The target is glutaredoxin: MIREDLRGLKPLMAEPLSVVMWTAPGCAHCRRTESMLARHEVPVSTQPLDDDILEFADSMGFREAPVVLGVRPDGTSTWWAGLDFGKIAEFVGLARKAADHV

The starting nanobody, numbered sequentially along its chain: QVQLVESGGGLVQPRGSLRLSCAASGFTFDIVFMSWYRQAPGKEREMVSTIYSKSNSANYSDSVKGRFTISRDNAKNTVYLHMNSLKPEDTAVYYCNAISLYYVPWGQGTQVTVSS

Modelled complex:
């Protein structure tokens, strides 16, 4: 019998931090969020809002697009909705820090 | 903490099939969705498929639609990737991850090699 030595999950140490956005058609806040993050080299992926994310967002009290997941380099995550300059600034700052360790 | 263990990778001939498993253990109740990613040599990691914990609704990348199926056993907190009609371009390390309210754990990956 081969025993697999599974240590606790490793954070994504060599990967850039990332952002996942769920967007609606014609969403100005979505475009602005994506633009600000991309301009500062924060990796962003975008998906259309679907019923599963809408249900989750409702449970969190989120009432606007985009619904955003931010993943930090240490493996922690944070969620927000709408245009949130504080969250955007956080991830821009994290991206600058990650670039310094290349 | 959540721990993810992938299994099921290996060497397979073109048009063959494999099933990957990703077992989640530990503090799993706040998982929102689980995903499969893959990374081929010299390429960036890309999303393959995602399954939502509540509805079992699934999304697929265009490159795998119709060939791969993701499923989840909620009782076991295990996600499967059923890969059919495999092609040499599916050769990659396949990673499982989970998105929770506070953490994004990753497994260490399982190699899938489709011979040419």
């Amino acid at each position: 019998m081969i025993r697999e030595d599974l240590r606790g999950l490793k954070p994504l140490m060599a990967e850039p931090l990332s952002v996942v956005m769920w967007t609606a058609p014609g969403c100005a806040h979505c475009r602005r969020t994506e633009s600000m993050l991309a301009r500062h080299e924060v990796p962003v992926s975008t998906q259309p809002l679907d019923d599963d994310i809408l249900e989750f967002a409702d449970s969190m009290g989120f009432r606007e697009a985009p619904v955003v997941l931010g993943v930090r380099p240490d493996g922690t995550s944070t969620w927000w909705a709408g245009l949130d300059f504080g969250k955007i600034a956080e991830f821009v700052g994290l991206a600058r820090k990650a670039a310094d360790h290349v | 903490q959540v721990q993810l263990v992938e299994s099921g990778g290996g060497l397979v001939q073109p048009r063959g099939s494999l099933r990957l498993s990703c077992a989640a253990s530990g503090f799993t109740f706040d998982i929102v969705f689980m995903s499969w990613y893959r990374q081929a040599p010299g390429k960036e990691r890309e999303m393959v498929s995602t399954i939502y914990s509540k509805s079992n609704s699934a999304n697929y990348s265009d490159s795998v639609k119709g060939r791969f199926t993701i499923s989840r056993d909620n009782a076991k907190n295990t996600v499967y990737l059923h890969m059919n009609s495999l092609k040499p371009e599916d050769t990659a390390v396949y990673y499982c991850n989970a998105i929770s309210l506070y953490y994004v754990p990753w497994g260490q990956g399982t190699q899938v090699t489709v011979s040419s």

All structures and binding outcomes here come from computation, and none has been measured experimentally.

## Candidate 1

The binder takes F29S in CDR1 and Y52W in CDR2. The starting design has no reliable placement, so neither old residue has a known partner. The predicted effect is much stronger binding, and this becomes the working design.

W52 now lies against the target's helical D52 and I53, while S29 makes no lasting contact. The broad indole plausibly anchors CDR2, though S29 could contribute indirectly.

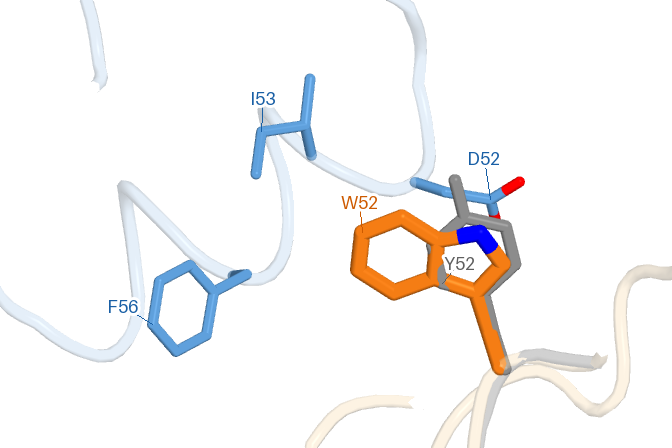
Y52W near target D52, I53 and F56, with the old binder overlaid on the new pose, the old side chain gray, the new one orange and target residues blue. These views use one predicted model apiece and draw its polar contacts as dashes; the description keeps to bonds found in a majority of the models.

## Candidate 2

W52K replaces that indole, and S57L removes a CDR2 hydrogen bond to target D52. Computed against the working design, the outcome is strongly negative for binding.

No dependable pose remains. Lysine might seem suited to a neighboring aspartate, but it lacks a flat packing face, and leucine has no hydroxyl to offer. Either loss could matter.

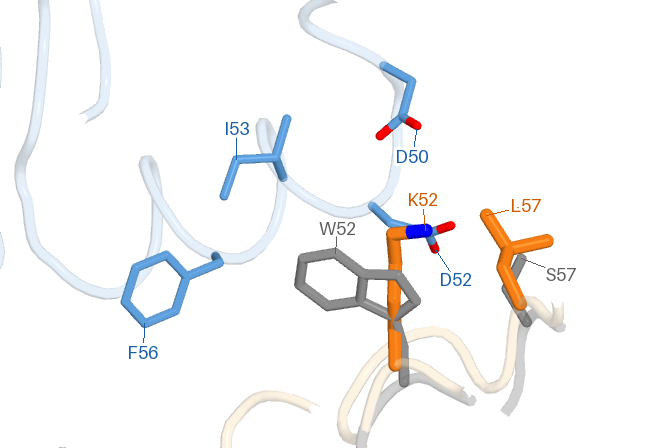
W52K and S57L overlaid on the earlier pose, near target D50, D52, I53 and F56.

## Candidate 3

S100R and Y103D both fall in CDR3. S100 makes backbone hydrogen bonds with target S77 and W79, while Y103 rests on T76 and has a backbone bond with S77. Carrying these, the binder is predicted to attach more firmly, and both join the working design.

R100 keeps the W79 bond and D103 the S77 bond, while binder L101 switches its backbone bond from S77 to W79. CDR3 may sit better along this strand, but no new salt bridge appears to explain the gain.

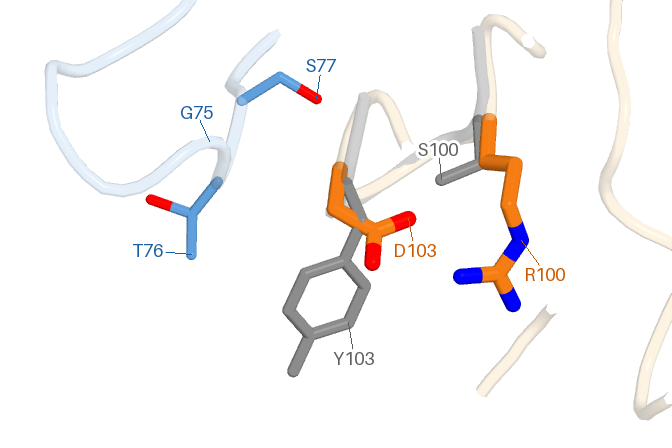
Y103D and S100R near target G75, T76 and S77.

## Candidate 4

V32Q changes a CDR1 valine that touches target F56, and R100T changes the residue backbone-bonded to W79. Binding is expected to become far weaker.

The binder has no clear placement. A polar amide may suit the phenyl ring poorly, or branched threonine may disturb CDR3.

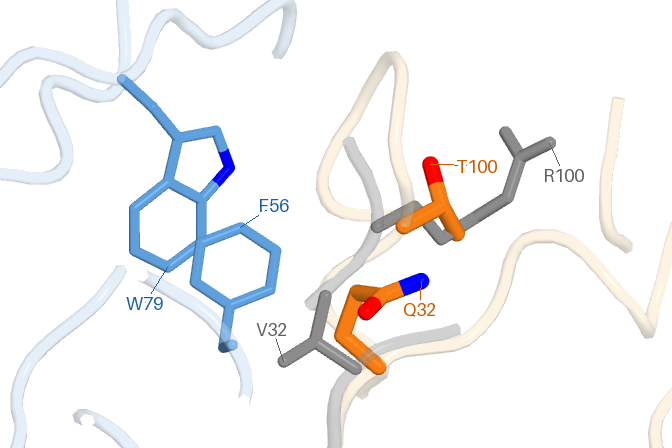
V32Q and R100T overlaid on the earlier pose, near target F56 and W79.

## Candidate 5

In CDR3, N97Y enlarges a residue that grazes target A14, and D103I replaces the aspartate backbone-bonded to S77. Against the working design, the computed result is a large loss of binding.

The pose becomes uncertain. Tyrosine may not fit at 97, though the hydrophobic replacement at 103 could equally be responsible.

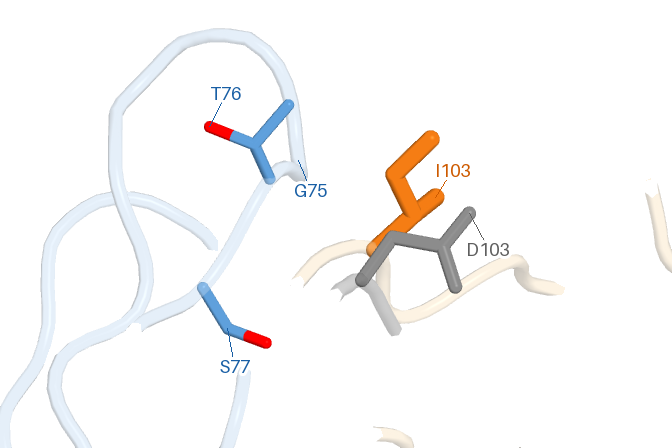
D103I overlaid on the earlier pose, near target G75, T76 and S77.

## Candidate 6

V32I lengthens the side chain on target F56, S55G removes a CDR2 hydrogen bond to target D52, and D103Y restores tyrosine beside S77. With all three, the binder is predicted to hold much less firmly.

No convincing complex forms. Y103 was compatible with a pose earlier, so I suspect the lost hydroxyl or crowding at 32.

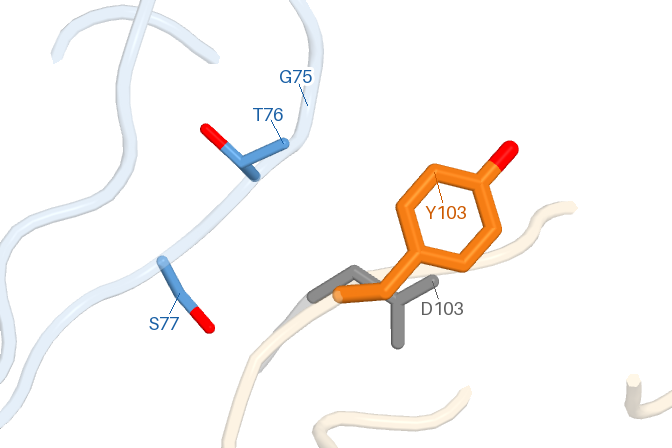
D103Y near target G75, T76 and S77.

## Candidate 7

V32I, at target F56, now comes with T50I and V104L. Binder T50 brushes target L12, while V104 contacts V71 and pairs its backbone with G75. The expected effect is a sharp weakening of binding.

The placement is again unresolved. All three add hydrophobic bulk, perhaps more than the interface has room for.

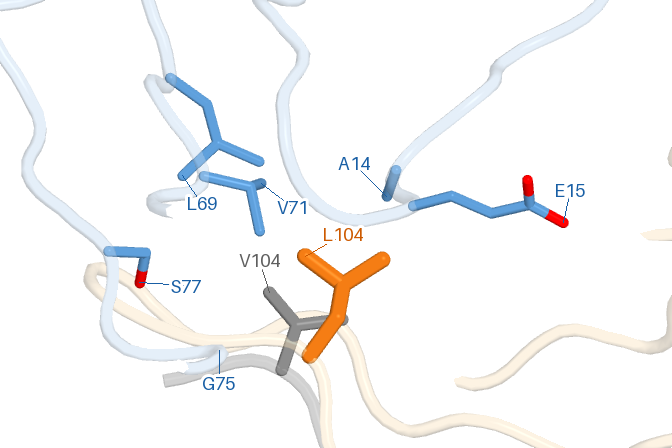
V104L overlaid on the earlier pose, near target A14, E15, L69, V71, G75 and S77.

## Candidate 8

The mutations are V32A, S57N and Y102R. The old residues respectively touch target F56, hydrogen-bond to D52 and pair backbone to backbone with S77. The computed comparison is strongly unfavorable for binding.

All three keep their partners, and backbone bonds to S77 even increase. Elsewhere, binder R45 loses its salt bridge to target E15, L101 leaves F56, and W106 moves from E15 to M13, which V104 also touches. Those losses probably outweigh the gains, although their origin is unclear.

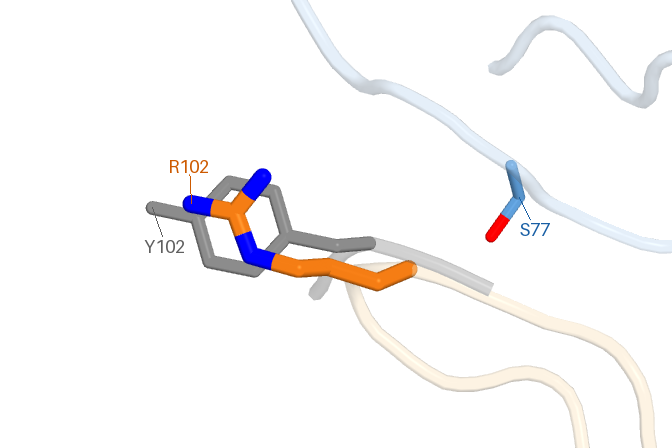
Y102R near target S77.

## Candidate 9

S57N, at the hydrogen bond to target D52, is paired with I99D, where CDR3 packs against target L69 and W79. The modelled attachment is far less firm.

There is no trustworthy pose. N57 kept its bond in candidate 8, so the likelier cause is a carboxylate pressed against a hydrophobic patch.

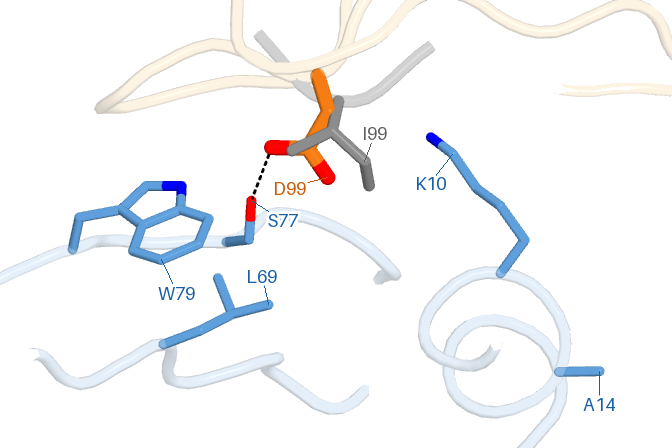
I99D near target K10, A14, L69, S77 and W79.

## Candidate 10

W52M replaces the ring on target D52 and I53, and I99E replaces the isoleucine on L69 and W79. Binding is expected to weaken greatly.

The binder again fails to settle. A longer acid probably suits the patch no better, and flexible methionine may be a poor substitute for the indole.

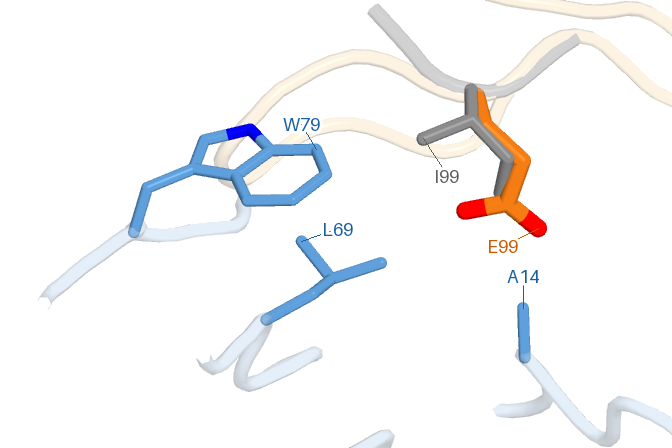
I99E overlaid on the earlier pose, near target A14, L69 and W79.

## Candidate 11

S55H changes a serine bonded to target D52. L101M changes a CDR3 leucine that contacts target F56 and M60 and has a backbone bond to W79. Relative to the working design, computed binding falls steeply.

No reliable pose emerges. Histidine may be too large to mimic the hydroxyl, or methionine may lack the shape that seats leucine.

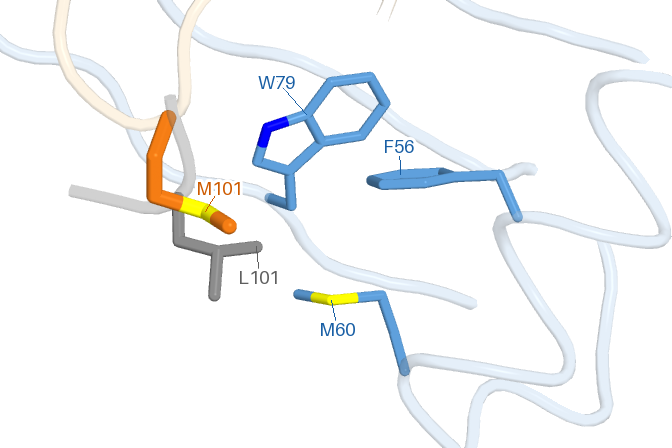
L101M near target F56, M60 and W79.

## Candidate 12

V32L alters the contact with target F56, while R100W and D103L replace residues backbone-bonded to W79 and S77. The binder is predicted to grip much more loosely.

Its position is undefined. Extra hydrophobic surface may offer little where the backbone does the bonding, and leucine could crowd position 32.

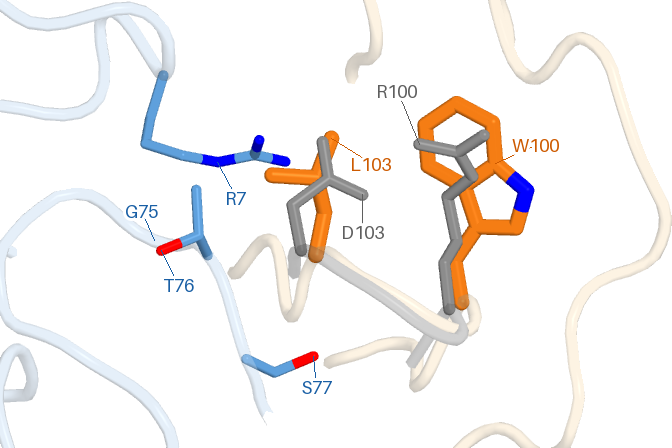
D103L and R100W near target R7, G75, T76 and S77.

## Candidate 13

L101F and Y102W enlarge adjacent CDR3 residues, the first lying on target F56 and M60, the second paired with the S77 backbone. The modelled effect is much weaker binding.

The pose is lost, possibly because the bigger rings keep CDR3 from approaching the strand.

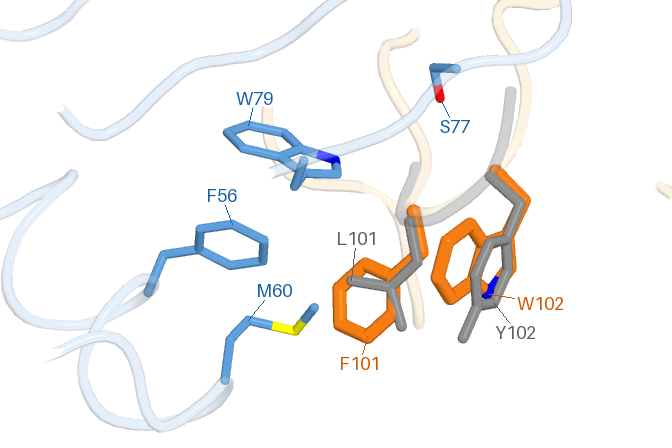
L101F and Y102W near target F56, M60, S77 and W79.

## Candidate 14

N56G changes a CDR2 residue with no persistent contact. I99V trims the side chain on target L69 and W79, and Y102E replaces the tyrosine backbone-paired with S77. The computed outcome is positive for binding, and all three enter the working design.

V99 and E102 keep the same contacts, and G56 still has none, so the contacts leave the gain unexplained. Unlike the acids tried at 99, valine preserves hydrophobic packing, and glycine may ease the CDR2 turn.

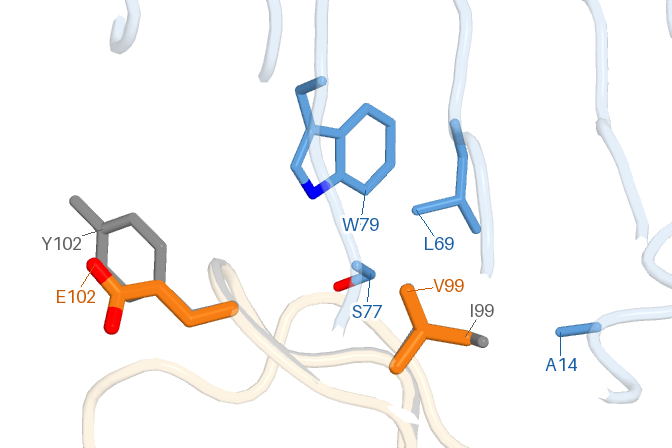
I99V and Y102E near target A14, L69, S77 and W79.

## Candidate 15

V32H, F33Y and K54R change binder residues that lie against target F56, against L12 and W22, and against E55, respectively. Carrying them, the binder is expected to attach far less firmly.

No clear pose survives. Histidine and tyrosine bring polar groups to hydrophobic contacts, a plausible cost, though R54 cannot be excluded.

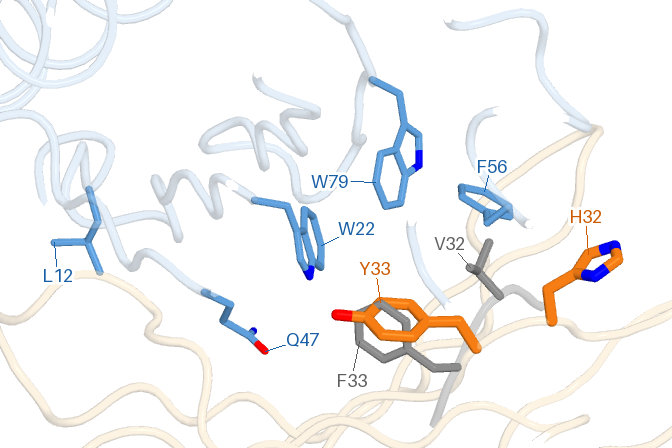
F33Y and V32H near target L12, W22, Q47, F56 and W79.

## Candidate 16

F33A and T50A shorten two side chains now resting on target L12, with F33 also touching W22. Predicted binding becomes much weaker.

The binder shifts. A33 has no stable partner and A50 only skims target L9. Binder Y37 gains target P11, but the R45 salt bridge and W106 contact with E15 disappear, as does V99's contact with L69. The packing around L12 seems to position the wider interface.

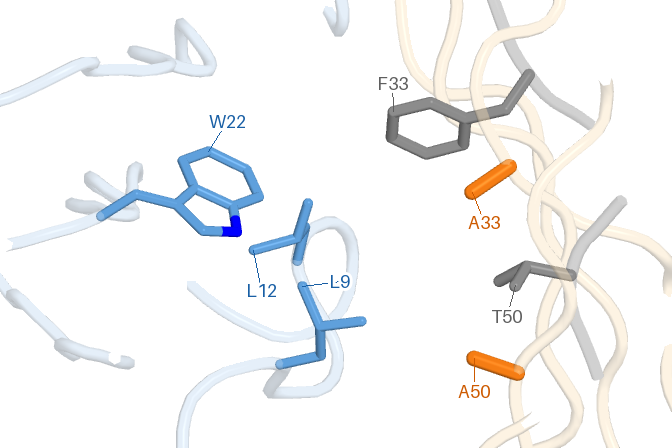
F33A and T50A near target L9, L12 and W22.

## What the target wants

The best design is candidate 14, carrying F29S, Y52W, N56G, I99V, S100R, Y102E and Y103D: QVQLVESGGGLVQPRGSLRLSCAASGFTSDIVFMSWYRQAPGKEREMVSTIWSKSGSANYSDSVKGRFTISRDNAKNTVYLHMNSLKPEDTAVYYCNAVRLEDVPWGQGTQVTVSS

It has a confidently modelled interface and is predicted to bind far better than the start.

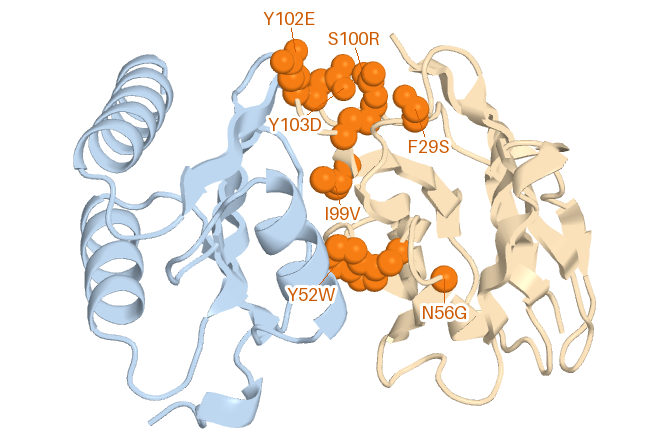
The final complex, with the target pale blue, the binder pale orange and side chains that differ from the start as orange spheres.

The predictions favor a CDR3 that runs along the target's G75 to W79 strand, making backbone hydrogen bonds from positions 100 to 104. Charged side chains are accepted at 100, 102 and 103. The packing positions favor modest aliphatic ones: V99 on target L69 and W79, L101 on F56 and M60, and V104 on V71.

At the target's helix, the favored binder has W52 on D52 and I53, small hydroxyls at 55 and 57 bonding to D52, K54 against E55 and V32 against F56. Binder F33 and T50 cover target L12, with F33 reaching W22. The framework contributes too: Y37 bonds to the L12 backbone and touches M13, while R45 forms a salt bridge with E15 and W106 packs against it.

The predictions argue against acids at 99, replacing W52 or V32, stripping the side chains around L12, and adding bulk along CDR3. Because every candidate combines mutations, these preferences are inferences, and none is isolated to a single residue.